# Mutating a minibinder against an anti-sigma factor antagonist

The target is an anti-sigma factor antagonist from Planomonospora parontospora.

Target sequence: MAWANPPGSGTLSVLTGLRGAVVIVRPTGELTMSTAPYFRTRLEQAAVFNTPPRVVVDTEEITFCDSAGLDVLTAVLHEIERGGGRLVLSGRNDRLLRILKTTGMDGRLQPYATTEDAVSHLAAFE

Starting binder sequence: SLSKKDILLLQNLKIILDGRPDDDSFERVKKAFEKFEKRHPGVKNELVEEVKRQLEEQAKERN

The two are predicted to dock like this:
């Protein structure tokens, strides 16, 4: 199961795949201080696949996210946008959406209802 | 000799290949690796050889 969950991830695993030119990253578990470095590395890997980068983070399986987890998402989003690319969120996750609204990030990181919707949007983006 | 960006790319290609991608995704990974090879002809690196080996192995499985 080499593609499943690398050692040292703790309470987070990450699946990575492609839908067309769009990289799909699906974290499962907790985005915290302890898992943030691993998650950042996986997002950085996804971001270099295409120029410009087109990445969807499927949030449905995230069970917990604190300020450290949110910081990773925003830092990588900023890096991707500076490179002319896009990172968007997908999936239904009421707890994450509440955190985004509370921190004022919902305007930048409003999740698409489904990964398919997010992919279609990024595929149309030139 | 390989940049940080190149290492991240190779790592991502390996992760995707480990998941046994569909034919369209496989071809996209193959093209990304070929583009990398044009930038770094003849480079000797263990990760490069592993990605190359996986591409060759999986190509046989598809034909």
């Amino acid at each position: 199961m080499a593609w499943a969950n690398p050692p040292g991830s703790g309470t987070l695993s990450v699946l990575t795949g492609l839908r067309g030119a769009v990289v799909i990253v699906r974290p499962t578990g907790e985005l915290t201080m302890s898992t943030a470095p691993y998650f950042r590395t996986r997002l950085e890997q996804a971001a270099v696949f295409n120029t410009p980068p087109r990445v969807v983070v499927d949030t449905e399986e995230i069970t917990f996210c604190d300020s450290a987890g949110l910081d990773v998402l925003t830092a990588v989003l900023h890096e991707i946008e500076r490179g002319g690319g896009r990172l968007v969120l997908s999936g239904r996750n009421d707890r994450l959406l509440r955190i985004l609204k509370t921190t004022g990030m919902d305007g930048r990181l409003q999740p698409y209802a489904t990964t398919e919707d997010a992919v279609s949007h990024l595929a149309a983006f030139e | 000799s390989l940049s940080k960006k190149d290492i991240l790319l190779l790592q991502n290609l390996k992760i995707i290949l480990d998941g046994r991608p569909d034919d369209d995704s496989f071809e996209r990974v193959k093209k990304a690796f070929e583009k990398f090879e044009k930038r770094h002809p003849g480079v000797k690196n263990e990760l490069v050889e592993e990605v190359k080996r996986q591409l060759e192995e999986q190509a046989k499985e598809r034909n």

All structures and changes in binding described here are computed predictions, and none has been measured.

## 1. S25V

With S25V, predicted affinity falls far below that of the parent, which is the starting design. The binder's S25, in helix 2, lies against L18 on a target strand. Valine might seem a natural partner for leucine, yet the mutant has no reliable docked position. Losing the hydroxyl or adding a branch at the beta carbon could be responsible, but there is no trustworthy structure to inspect.

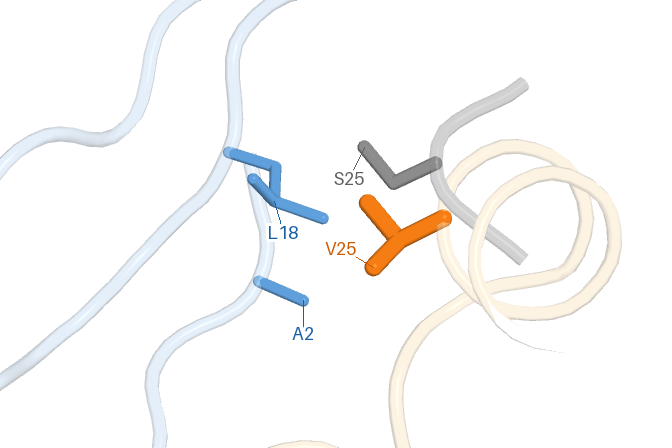
The S25V site beside target A2 and L18, with the old side chain gray, the new one orange and target residues blue. Only one of the repeated predictions is pictured each time, with dashes for its possible hydrogen bonds; the text goes by what most predictions agree on, which may be fewer bonds.

## 2. S25T

The predicted effect of S25T on affinity is strongly detrimental. Threonine keeps the hydroxyl and adds only a methyl group beside the target's L18, but again the binder cannot be placed with confidence. Loss of the hydroxyl therefore cannot explain both results. I suspect that this parent, as it sits on the target, accommodates a beta branch poorly here.

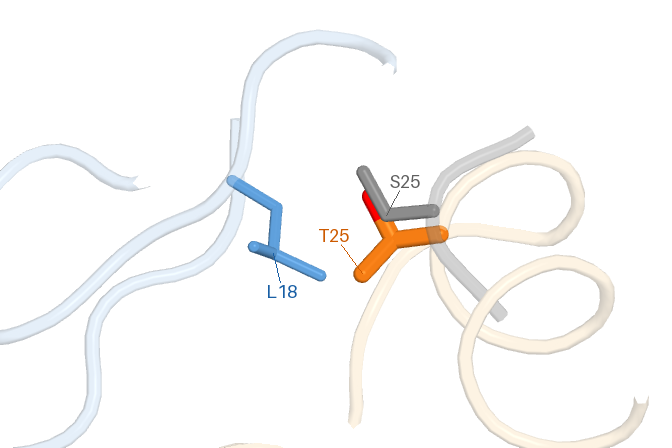
The S25T site with target L18.

## 3. L9F/L13Y

L9F/L13Y is expected to weaken affinity severely. Both leucines belong to binder helix 1, where L9 rests on the target's V48 and L13 on its F49, at the end of a target helix. Aromatic rings could in principle cover more of this hydrophobic patch, but no convincing complex emerges. Crowding is plausible, though we cannot assign it to either ring.

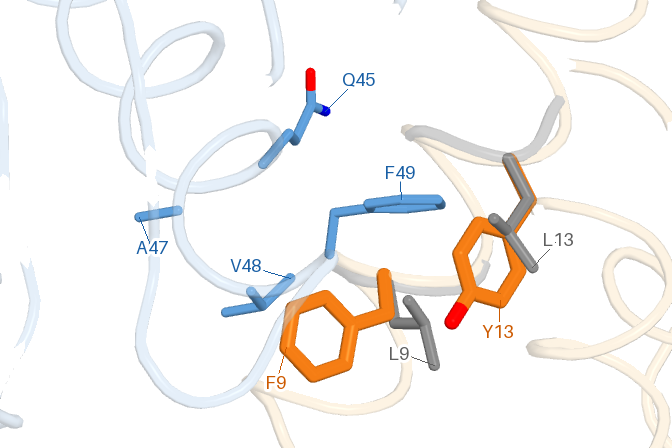
L9F/L13Y laid onto the parent's pose, with target Q45, A47, V48 and F49.

## 4. I15V/R28I

For modelled binding, I15V/R28I is very harmful. In binder helix 1, V15 still touches the target's T16 and R42, as isoleucine does. In helix 2, the parent's R28 lies across target G20 and A21 and hydrogen-bonds to the G20 backbone, whereas I28 sits against L18, G20 and F49 without that bond. The binder's L9 also moves from V48 to F49, and its I16 reaches T16. The lost hydrogen bond may matter, but the two mutations cannot be separated.

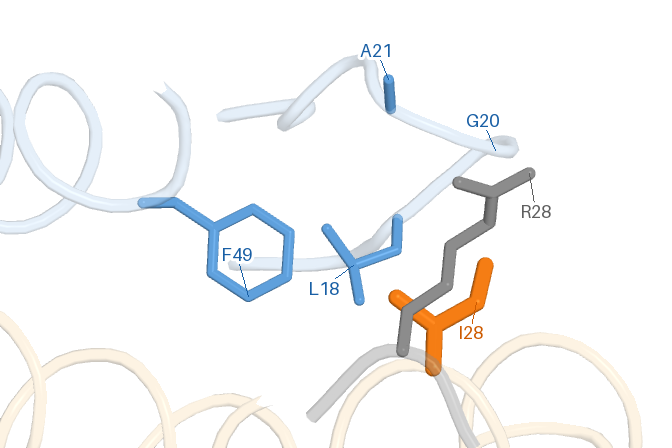
The R28I site with target L18, G20, A21 and F49.

## 5. R28E

R28E leaves predicted affinity greatly diminished relative to the parent. The shorter, oppositely charged glutamate only grazes the target's L18, G20 and F49, and arginine's bond to the G20 backbone is gone. This suggests that the starting design relies on position 28 to hold helix 2 against the target loop.

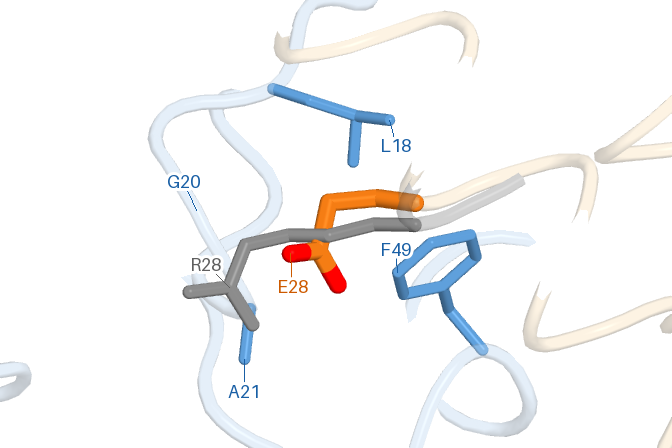
The R28E site with target L18, G20, A21 and F49.

## 6. L8M

The computed effect of L8M on affinity is a large loss. From binder helix 1, L8 contacts E44, Q45 and V48 along the target helix, and methionine contacts the very same residues. Methionine is more flexible and may fit less snugly, but the contacts do not explain the drop.

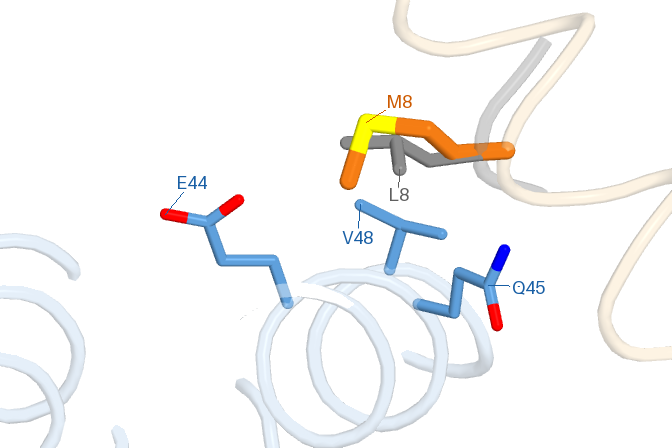
The L8M site with target E44, Q45 and V48.

## 7. I16R

I16R is predicted to weaken affinity sharply. In the parent, I16 of binder helix 1 makes a hydrophobic contact with the target's L18. With arginine there, the binding mode becomes uncertain. A charged group is costly to strip of water, and the likely reading is that this strand surface wants a nonpolar partner.

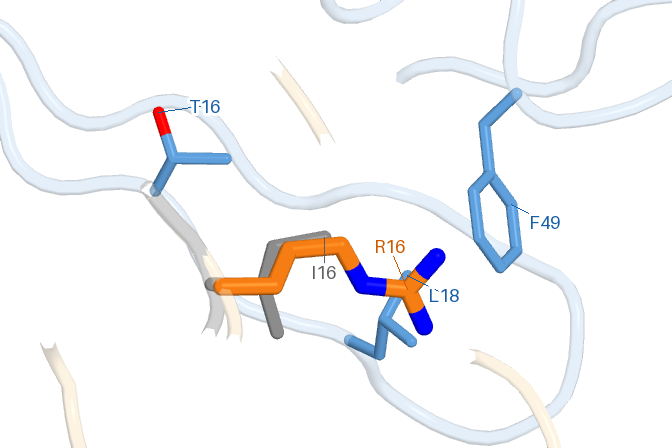
I16R laid onto the parent's pose, with target T16, L18 and F49.

## 8. R28Y

For predicted binding, R28Y is harmful, though less so than R28E. Tyrosine preserves the contacts with target G20 and A21 and also reaches F49, but it makes no hydrogen bond to the G20 backbone. Its ring may partly compensate by covering surface. So far, every replacement of the binder's R28 has given up that bond and fared worse.

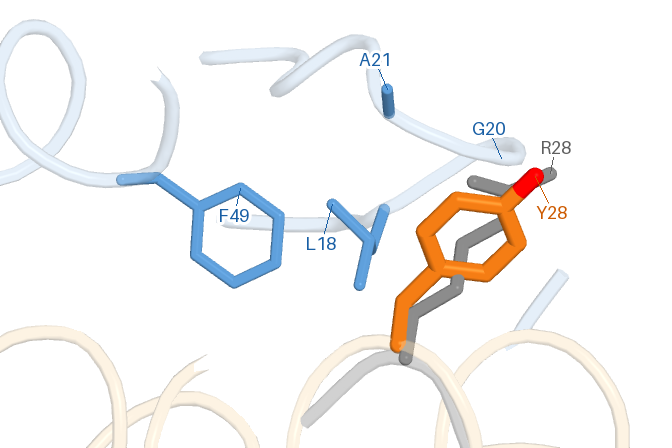
The R28Y site with target L18, G20, A21 and F49.

## 9. N12L/R28E

With N12L/R28E, predicted affinity improves over the parent. In binder helix 1, N12 contacts only the target's Q45, while leucine extends across Q45, A46 and F49, giving that largely nonpolar surface a matching side chain. E28 now lies against L18 and G20 and hydrogen-bonds to the G20 backbone, which it does not do in mutant 5.

The rest of the interface adjusts too. The binder's D22, in the loop between the helices, forms a salt bridge with target R19, its D24 contacts the same arginine, and its I16 reaches T16. Meanwhile binder L8, L9 and Q11 give up packing against E44, V48 and Q45, respectively.

Since R28E alone is strongly unfavorable, N12L makes the difference between the two mutants, perhaps by seating the binder so that glutamate can reach the backbone. We cannot tell whether E28 is preferable to arginine alongside L12. Both mutations go forward in the new parent.

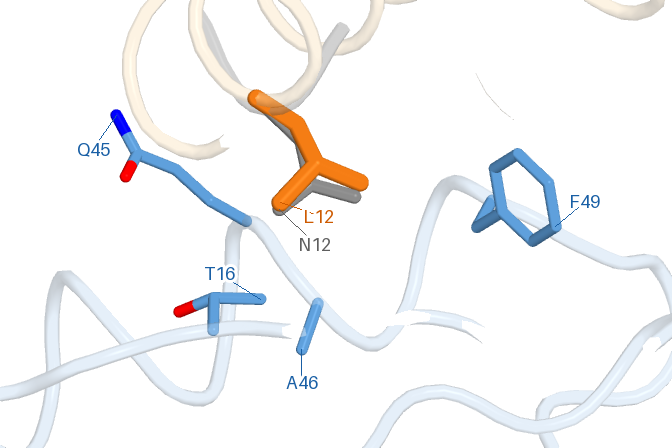
The N12L site with target T16, Q45, A46 and F49.

## 10. I16N/A32L

The expected effect of I16N/A32L on affinity is severely detrimental. In this parent, binder I16 covers the target's T16 and L18, and A32 in helix 2 sits against F49. The mutant yields no dependable complex. Asparagine puts a polar amide on the strand, echoing I16R, while leucine may be too large for the space beside F49. Either could suffice.

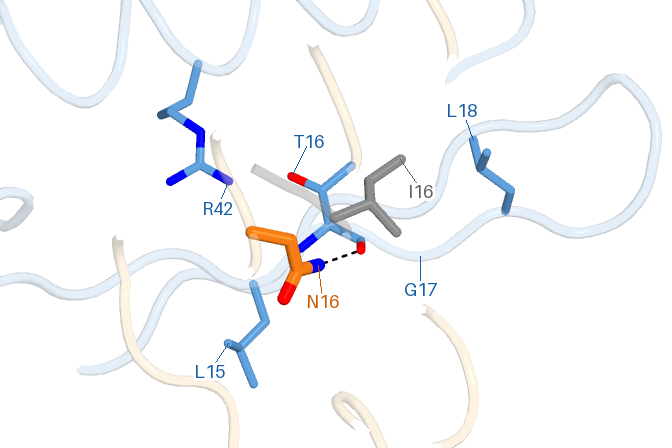
The I16N site with target L15, T16, G17, L18 and R42.

## 11. L9Y

L9Y leaves predicted affinity essentially as it is. The binder's L9 now only brushes target V48 and F49, and tyrosine makes fuller contact with F49 to no clear benefit. Position 9 seems to be a tolerant edge of this interface. That hints at L13Y as the problem in mutant 3, although both the ring and the parent differ. The parent keeps L9.

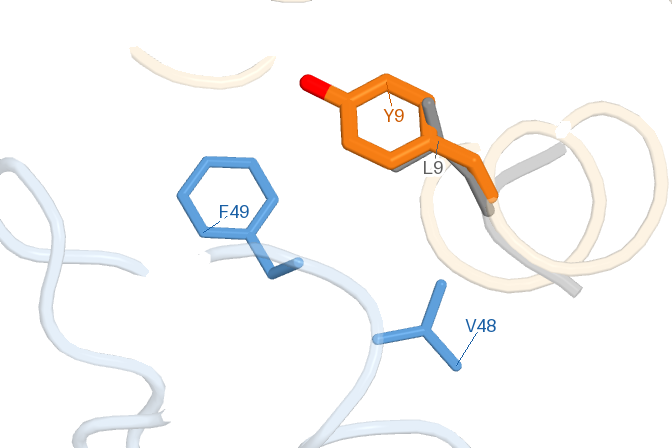
The L9Y site with target V48 and F49.

## 12. S25T

For modelled binding, S25T on the N12L/R28E parent is beneficial. Here the binder's S25 already hydrogen-bonds to the backbone of target L18 and to R19. Threonine retains both bonds and adds packing against G17 and L18.

This is the same mutation that fares so badly in mutant 2, where the parent's serine merely rests on L18. My inference is that N12L/R28E has positioned the hydroxyl against the strand in a way that leaves room for the methyl group. A mutation's value can depend on the rest of the binder. T25 joins the parent.

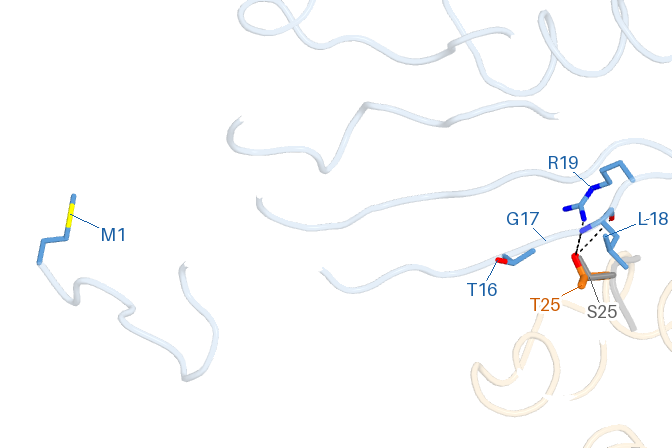
The S25T site with target M1, T16, G17, L18 and R19.

## 13. L12I/E28P

With L12I/E28P, predicted affinity is lower than the parent's. Binder I12 keeps target Q45 and A46 but no longer reaches F49. P28 touches only L18, without the G20 hydrogen bond, and proline may also disturb helix 2.

The whole binder shifts. Its K5 gains contact with V48 but loses a hydrogen bond to T51, its L8 and Q11 engage Q45, and its I15 and I16 come away from R42 and T16, respectively. Each mutation removes an interaction introduced or restored in mutant 9, so both are plausible causes.

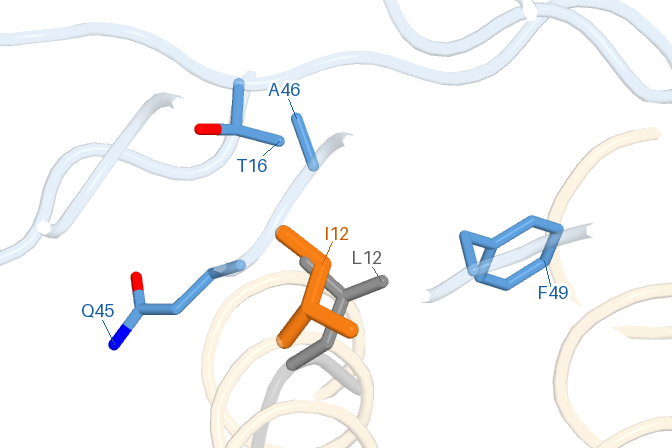
The L12I site with target T16, Q45, A46 and F49.

## 14. T25W

The predicted effect of T25W on affinity is a steep decline. The binder's T25 fits closely against target G17 and L18 while hydrogen-bonding to L18 and R19. Tryptophan removes that hydroxyl and introduces a large ring, and no credible docking remains. The site probably has room only for a small residue.

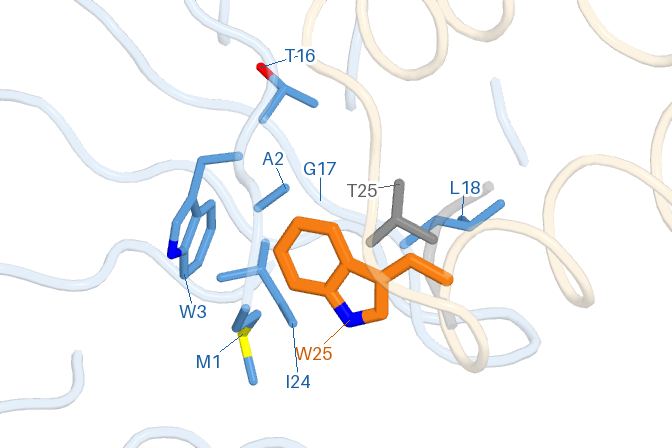
The T25W site with target M1, A2, W3, T16, G17, L18 and I24.

## 15. I15A

I15A is predicted to improve affinity for the target. The binder's I15 presses against R42 on the target helix, whereas alanine scarcely touches R42 or P7. Elsewhere, binder Q11 gains a hydrogen bond and packing with target Q45, while D24 loses a salt bridge to R19.

Removing bulk beside the charged arginine may let helix 1 settle closer to Q45, and alanine also favors helices. The smaller trim to valine in mutant 4 is no test of this idea, because it comes with R28I on a different parent. A15 is carried forward.

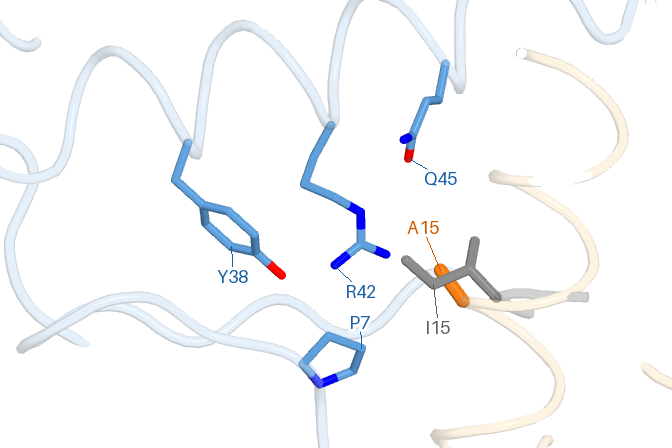
The I15A site with target P7, Y38, R42 and Q45.

## 16. K5M/A32R

For predicted binding, K5M/A32R is harmful. Near the start of binder helix 1, K5 only skims target V48 and T51, and methionine makes firmer contact with V48. R32 retains alanine's contact with F49 and adds a hydrogen bond to its backbone.

Those local gains come with losses at the strand. The binder's D22 loses its salt bridge to R19, and its T25 loses both the R19 hydrogen bond and the packing on G17. A larger residue at 32 might lever helix 2 away, but K5M could also contribute. Neither mutation is kept.

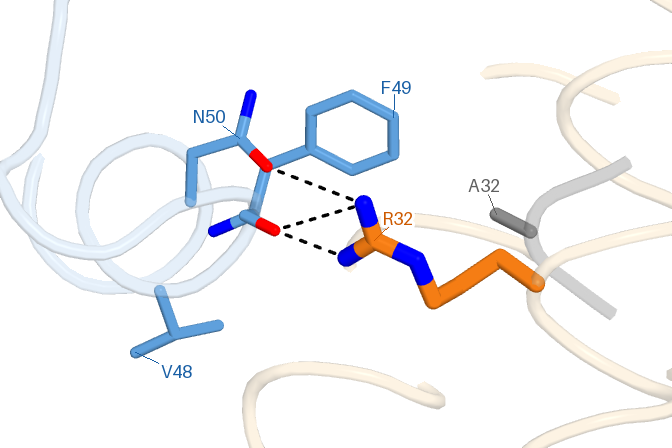
The A32R site with target V48, F49 and N50.

## The best design and what the target wants

The best design is mutant 15, which carries N12L/I15A/S25T/R28E. It has a confidently modelled interface and is predicted to bind far better than the starting design.

Final binder sequence: SLSKKDILLLQLLKAILDGRPDDDTFEEVKKAFEKFEKRHPGVKNELVEEVKRQLEEQAKERN

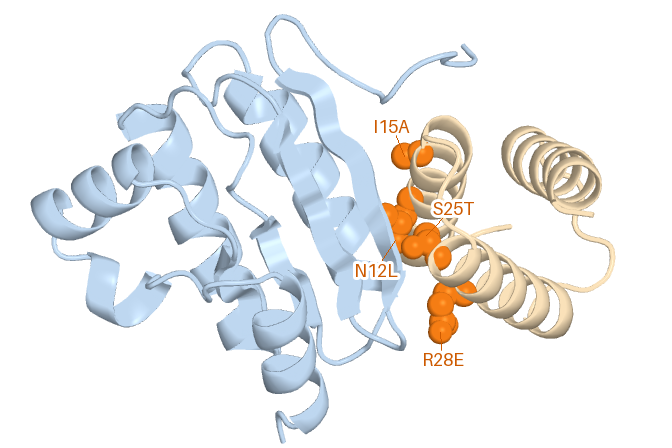
The final complex, with the target pale blue, the binder pale orange and the side chains that differ from the start as orange spheres.

Against the target helix, the predictions favor leucine at binder position 12, spanning Q45, A46 and F49. Around it, binder L8 lies on Q45 and V48, Q11 hydrogen-bonds to Q45, and L9 and A32 touch F49. Position 9 also accepts tyrosine, while position 15, facing R42, does better with alanine than isoleucine.

Along the target strand and loop, they favor a hydrophobic I16 over T16 and L18, an acidic D22 paired with R19, and a small hydroxyl-bearing residue at 25 that bonds to R19 and the L18 backbone. Threonine is preferred there only once N12L/R28E is present. Position 28 appears to need a side chain that can hydrogen-bond to the G20 backbone, which arginine does at the start and glutamate does alongside L12.

The predictions argue against methionine at 8 and a large ring at 25, as well as polar or charged residues at 16. Enlarging 13 or 32, or placing proline at 28, also looks unfavorable, though each was tried only with a second mutation. Extra contact near V48 and F49 seems a poor trade when it costs the polar interactions with L18, R19 and G20.